The target is a bacterial addiction module toxin of the HicA family.

Target sequence: MSERLPSLTPKQVLKALTRKEAGFYIHHVSASGHRYLAHPDDPSIRVVIPFHTRELPRGTLHSILKQAKLSREEFLDLLRG

Starting nanobody, numbered sequentially along the chain: QVQLQESGGGLVQTGGSLRLSCKASGRTSSLYVMAWSRQAPGKQREFVASIRLSSGVTYYSGSVKGRFTVSRDNAKETVYLQMNDLKPEDSAVYYCAAGRRIFMPLRPEEADYWGRGTQVTVSS

Co-folded model of the target and the binder:
């Protein structure tokens, strides 16, 4: 699949990952505002979202998806859904 | 909604092989995992195998690992269960299941959709 990820804010990413289909939850929020997400079905998953109002750099977005063990297609479905 | 239709069941000798198919139709874009479960008379429905549709990652119950292979053809919206080295204890109704959650092996209590089932009977 060659479909590119759209430009996204941390809030949009958090909303997508916390949908019931994905099932992530906020484990804690750091002093700097970073959201640390975990997944109840895979204790090895840890996702860090730098939380601000601006769009995430593309490298950061790709890192988040890799940490979340999500395919591009699954993530796009979560955004649209 | 989503409809699941199993096919390929039948009668086979011990040591034989069968290939089951499950075709999904309807609103299939919301499905992330498809699975096979089975139910023998007087027993609870048990998980057999599952596949994550996006990646092809598979899970198997211990009783079938090494003998059964689940696979997918996303263009045909179909999953398959290749069953080799069949034993009498594999006799059951085999059900196709599908789910809207990404990270689960899709055990029976987790499935959102079920097919009608197809009978597999393994003779000794």
């Amino acid at each position: 699949m060659s479909e590119r990820l759209p430009s996204l804010t941390p809030k949009q990413v958090l909303k997508a990952l916390t949908r019931k289909e994905a099932g992530f939850y906020i484990h804690h929020v750091s002093a700097s505002g970073h959201r640390y997400l975990a997944h109840p079905d895979d204790p090895s998953i840890r996702v860090v979202i730098p939380f601000h109002t601006r769009e995430l750099p593309r490298g950061t977005l790709h890192s988040i998806l890799k940490q979340a063990k999500l395919s591009r297609e699954e993530f796009l479905d979560l955004l649209r859904g | 909604q989503v409809q699941l239709q199993e096919s390929g069941g039948g009668l086979v000798q011990t040591g034989g092989s069968l290939r089951l198919s499950c075709k999904a139709s309807g609103r299939t874009s919301s499905l992330y995992v498809m699975a096979w479960s089975r139910q023998a008379p007087g027993k609870q429905r048990e998980f057999v195998a599952s596949i994550r549709l996006s990646s092809g990652v598979t899970y198997y119950s211990g009783s079938v690992k090494g003998r059964f292979t689940v696979s997918r053809d996303n263009a045909k919206e179909t999953v398959y269960l290749q069953m080799n080295d069949l034993k009498p204890e594999d006799s059951a109704v085999y059900y196709c299941a599908a789910g809207r959650r990404i990270f689960m092996p899709l055990r029976p209590e987790e499935a959102d959709y079920w097919g009608r089932g197809t009978q597999v009977t393994v003779s000794s």

Every structure here was computed, and each reported effect is a prediction rather than a measurement.

The first step, p.Arg100His with p.Arg101Leu in CDR3, severely compromised predicted affinity. Binder Arg100 had formed a salt bridge with target Glu21, while Arg101 only grazed target Lys20 and Glu21. The variant had no reliable pose. Losing the bridge may have mattered, but the two edits could not be separated.

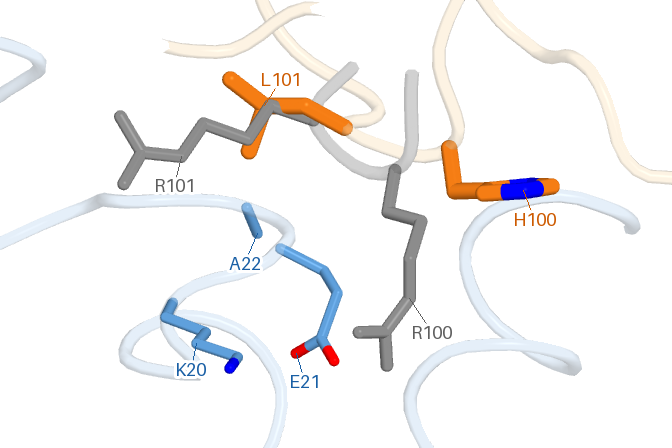
Edits p.Arg100His and p.Arg101Leu near target Lys20 and Glu21, with old side chains gray, new ones orange and target residues blue. Throughout, dashed lines are the polar contacts of just the one model drawn; the text goes by what most predictions agree on, which may be fewer bonds.

Grafting p.Ser29Tyr (CDR1) and p.Ile102Lys (CDR3) onto the baseline, still the starting design, greatly loosened its modelled grip. Binder Ser29 was peripheral, but Ile102 had packed against target Glu21, Leu70, Glu74 and Leu78, and shared a backbone hydrogen bond with Glu21. No dependable pose emerged; a charged lysine plausibly suited the two leucines poorly.

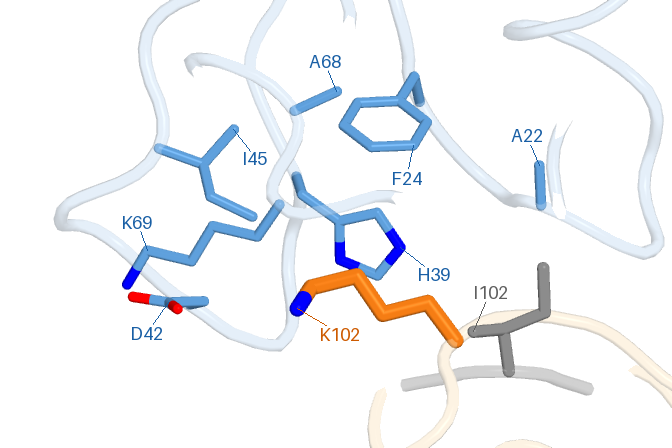
Edit p.Ile102Lys with target Phe24, His39 and Lys69.

In the p.Ser29Ala plus p.Arg100Tyr variant, predicted binding was far weaker than in the baseline. Binder Ser29 had only brushed target Asp77, so I suspected the loss of Arg100's salt bridge in this background, though the complex was too uncertain to show it.

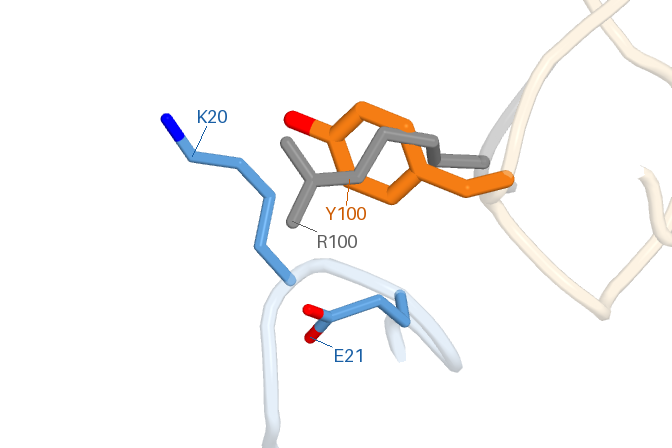
Edit p.Arg100Tyr beside target Lys20 and Glu21.

For p.Ser54Pro (CDR2) with p.Met104Pro (CDR3), computed affinity declined steeply. Binder Ser54 had hydrogen-bonded to Glu74 on a target helix, and Met104 had lightly touched target Asp41. Proline cannot donate a hydrogen bond and restricts the backbone, so either loop may have been distorted. The variant could not be placed reliably.

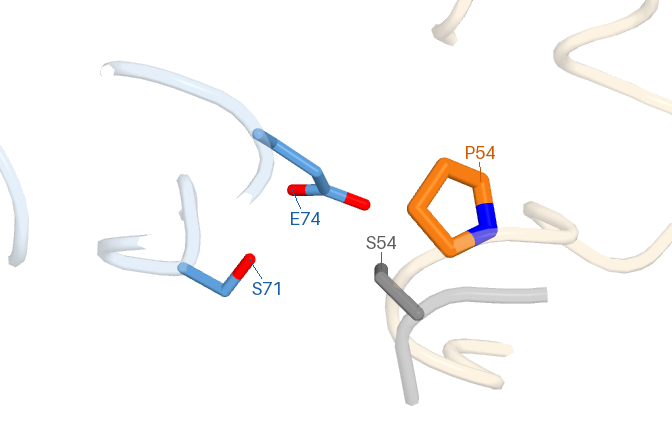
Edit p.Ser54Pro near target Ser71 and Glu74.

Judged against the baseline, p.Arg101Lys with p.Phe103Leu conferred diminished predicted binding. The first edit kept the charge at a marginal CDR3 position. The second shrank a binder side chain that had nestled among target Ala22, Phe24, His39, Lys69 and Leu70. Leucine may have fitted there less well, but no trustworthy pose confirmed that.

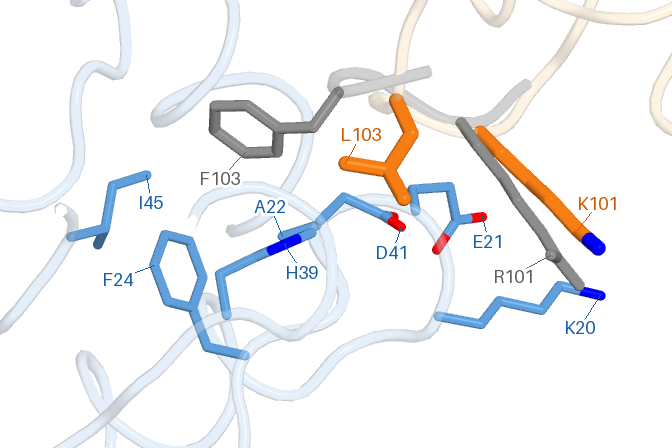
Edits p.Arg101Lys and p.Phe103Leu overlaid on the earlier pose, with target Glu21, Phe24 and His39.

The p.Arg100Leu and p.Ile102Lys pair badly compromised expected affinity. It removed the bridge to target Glu21 and again put a charge where isoleucine had met target Leu70 and Leu78. With no credible pose, neither edit could be singled out.

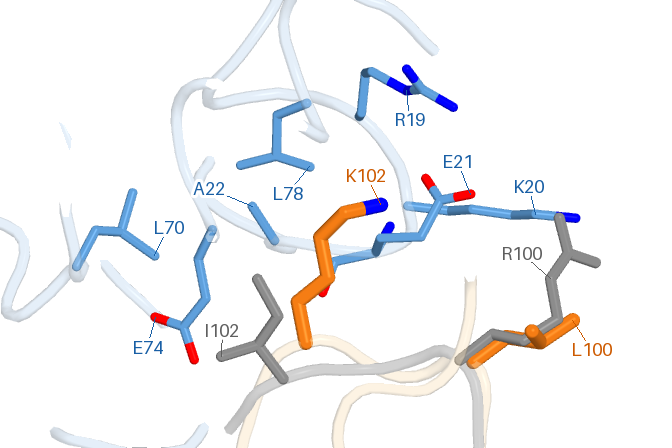
Edits p.Arg100Leu and p.Ile102Lys overlaid on the earlier pose, with target Glu21, Leu70 and Leu78.

Adding p.Ile102Tyr and p.Phe103Leu to the baseline sharply loosened its predicted hold. These binder neighbours had supplied much of the hydrophobic packing, both touching target Leu70. Enlarging one and shrinking the other perhaps spoiled the fit, although the new arrangement remained unresolved.

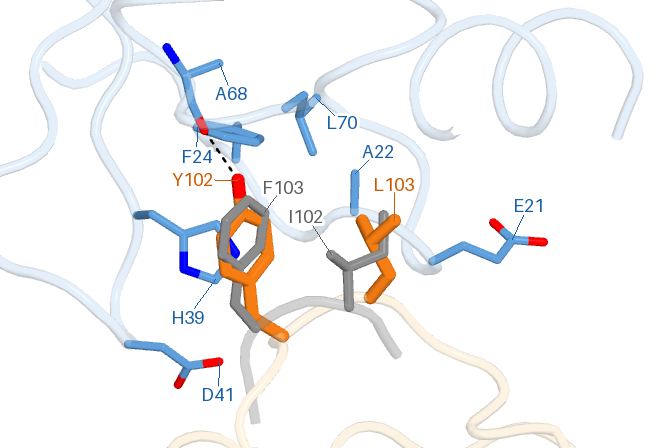
Edits p.Ile102Tyr and p.Phe103Leu among target Glu21, Phe24 and Leu70.

With p.Ser54Leu and p.Phe103Gln, modelled binding was far stronger than in the baseline. Binder Leu54 gave up serine's hydrogen bond but lay across target Glu73, Glu74 and Asp77, presumably against the carbon portions of those acidic side chains. Gln103 traded phenylalanine's packing for a hydrogen bond to target Asp41.

Elsewhere, binder Tyr32 gained a hydrogen bond to Asp77 and stopped packing on Glu74, while Arg100 lost its bridge to Glu21 and Ile102 its packing on that residue. The gain could not be assigned to either edit alone, and both entered the new baseline.

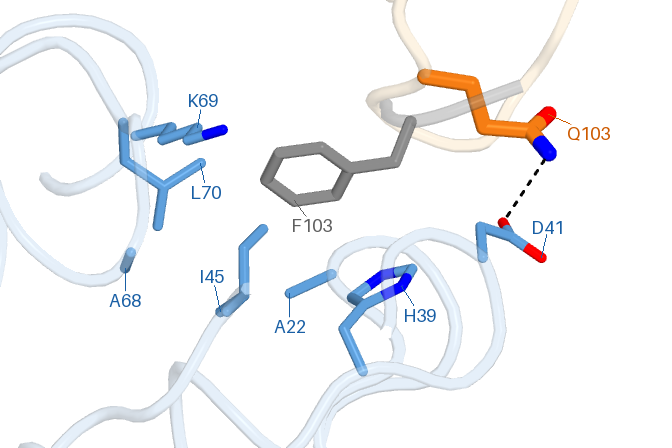
Edit p.Phe103Gln near target His39, Asp41 and Lys69.

For p.Leu54Asn with p.Arg100Met, predicted affinity fell a long way. Binder Asn54 only skimmed target Ser71, Glu73 and Glu74. Met100 removed a positive charge that now sat near target Lys20, but made no lasting contact. The pose shifted, costing Tyr32 its Glu21 packing and Asp77 hydrogen bond, and Ile102 its backbone bond to Glu21. New contacts from binder Arg52, Ser55 and Tyr59 apparently did not compensate.

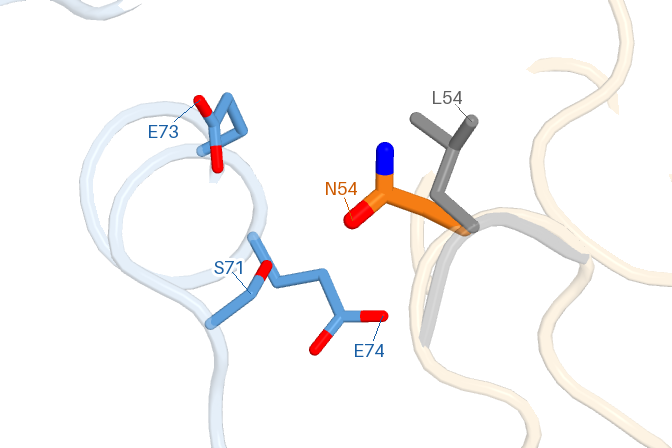
Edit p.Leu54Asn near target Ser71, Glu73 and Glu74, with the old binder overlaid on the new pose.

Relative to the baseline, p.Arg100Tyr with p.Gln103His conferred improved predicted binding. Binder Tyr100 replaced the like-charge encounter with packing on target Lys20 and Glu21. His103 dropped the Asp41 hydrogen bond, but its ring rested against target Phe24, His39 and Lys69 and hydrogen-bonded to the Ala68 backbone. Binder Ser55 also gained a hydrogen bond to Glu74, Ile102 packed on Glu21 again, and Met104 settled against Asp41.

Both edits were carried forward. Tyr100 had appeared in a much poorer variant earlier, when arginine still had a salt bridge to lose, so its value probably depended on its surroundings.

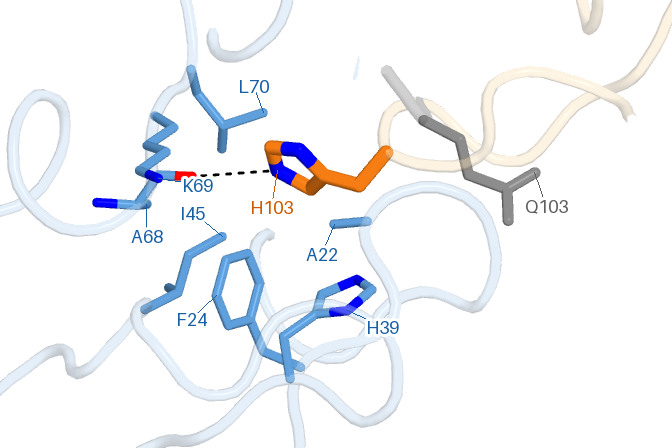
Edit p.Gln103His among target Phe24, His39, Ala68 and Lys69.

The p.Tyr32Ala (CDR1) and p.Arg52Gly (CDR2) edits heavily compromised computed affinity. Binder Tyr32 had spanned target Glu21 and Asp77, while Arg52 had paired with target Glu74 and hydrogen-bonded to the Lys69 backbone. Such small replacements could supply none of those side-chain interactions, and no convincing pose was found.

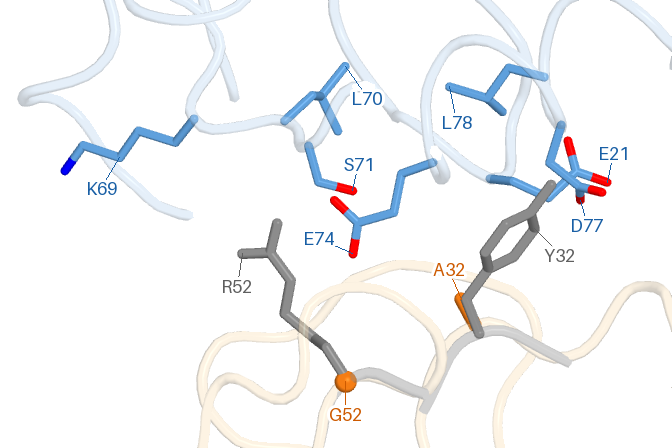
Edits p.Tyr32Ala and p.Arg52Gly overlaid on the earlier pose, with target Glu21, Lys69, Glu74 and Asp77.

Putting p.Arg52Gln and p.Leu54Gln into the baseline greatly weakened its expected grip. Glutamine can hydrogen-bond, but it lacks both arginine's charge for target Glu74 and leucine's nonpolar surface for the helix. That explanation remained an inference, since the pose was uncertain.

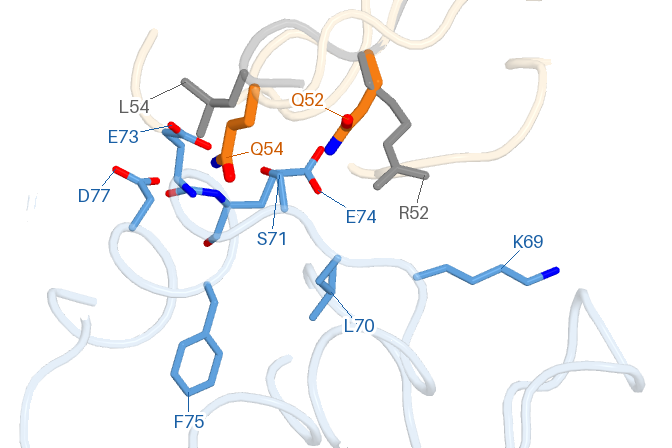
Edits p.Arg52Gln and p.Leu54Gln overlaid on the earlier pose, with target Lys69, Glu73, Glu74 and Asp77.

In the p.Leu54His plus p.Met104Lys variant, predicted binding was weaker than in the baseline. Binder His54 still packed on target Glu73 and Glu74 but no longer on Asp77. Lys104 kept the packing on target Asp41 and added a salt bridge. An extra charge pair was therefore not enough, perhaps because exposed bridges compete with water and helix coverage had shrunk.

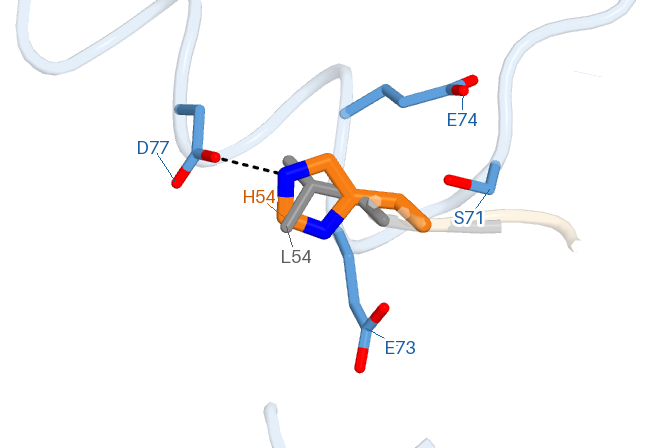
Edit p.Leu54His against target Glu73, Glu74 and Asp77.

For p.Tyr32Phe with p.Arg52Leu, modelled affinity dropped sharply. Binder position 32 kept its ring but lost the hydroxyl suited to target Asp77, and leucine could not reproduce Arg52's bonds to target Glu74 and Lys69. The pose was unreliable, but the result suggested that hydrophobic bulk could not replace both polar groups.

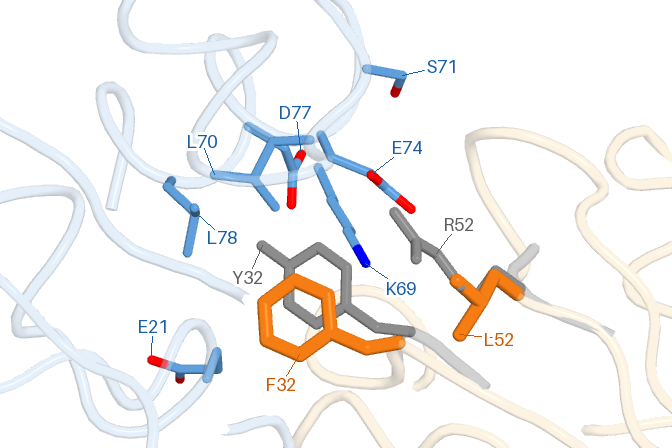
Edits p.Tyr32Phe and p.Arg52Leu overlaid on the earlier pose, with target Lys69, Glu74 and Asp77.

Compared with the baseline, p.Ser29His with p.Tyr32Ala conferred much poorer predicted binding. Binder position 29 made no stable contact before or after, while Ala32 merely grazed target Asp77. The nanobody shifted, separating Leu54 from Asp77 and Tyr100 from Lys20 and Glu21, despite new contacts from Arg52, Ser55 and Tyr59. Because Arg52 was retained here, this pointed more directly to Tyr32 holding the pose together.

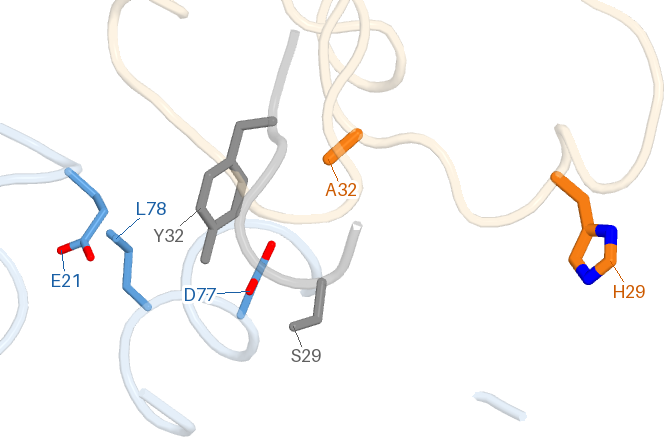
Edits p.Ser29His and p.Tyr32Ala with target Glu21, Asp77 and Leu78.

The p.Leu54Asn and p.Tyr100Gln edits strongly compromised predicted affinity. Binder Leu54 had covered the target's acidic helix, and Tyr100 its Lys20–Glu21 loop. Polar amides probably offered less packing surface at these sites, though no well-defined complex was obtained.

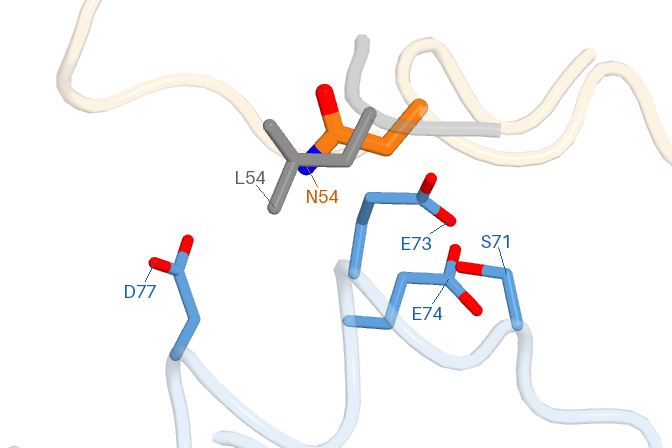
Edit p.Leu54Asn near target Glu73, Glu74 and Asp77.

The best design overall carried p.Ser54Leu, p.Arg100Tyr and p.Phe103His. It was predicted to bind far better than the start, with a moderately confident interface.

Final sequence: QVQLQESGGGLVQTGGSLRLSCKASGRTSSLYVMAWSRQAPGKQREFVASIRLLSGVTYYSGSVKGRFTVSRDNAKETVYLQMNDLKPEDSAVYYCAAGYRIHMPLRPEEADYWGRGTQVTVSS

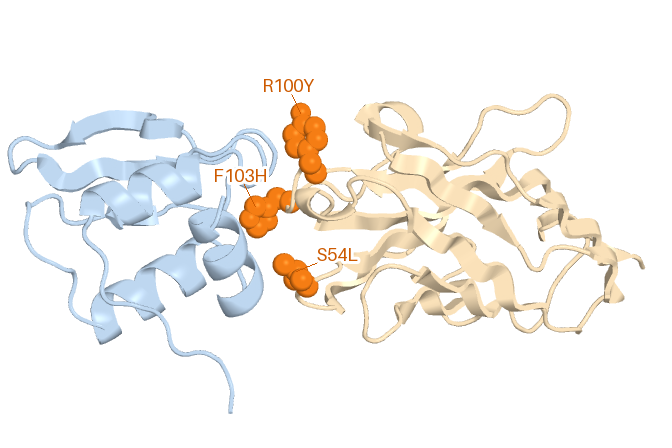
The whole final complex, with the target pale blue, the binder pale orange and side chains differing from the start as orange spheres.

The predictions favored mixed chemistry along the target's acidic helix: binder Arg52 for the Glu74 salt bridge and Lys69 backbone, Ser55 for another hydrogen bond to Glu74, nonpolar Leu54 across Glu73, Glu74 and Asp77, and Tyr32 with a ring for Glu21 and a hydroxyl for Asp77.

In CDR3, they favored hydrophobic Ile102 against target Leu70 and Leu78, with its backbone bonded to Glu21. Alongside Leu54, they preferred an uncharged aromatic at 100 for target Lys20 and Glu21, and a hydrogen-bonding ring at 103 for Phe24, His39 and the Ala68 backbone. Met104 added packing on Asp41.

They argued against shrinking Tyr32, neutralizing Arg52, replacing Leu54 with polar residues, or putting lysine or tyrosine at 102. Since every step changed two residues, these preferences were best supported as a combination.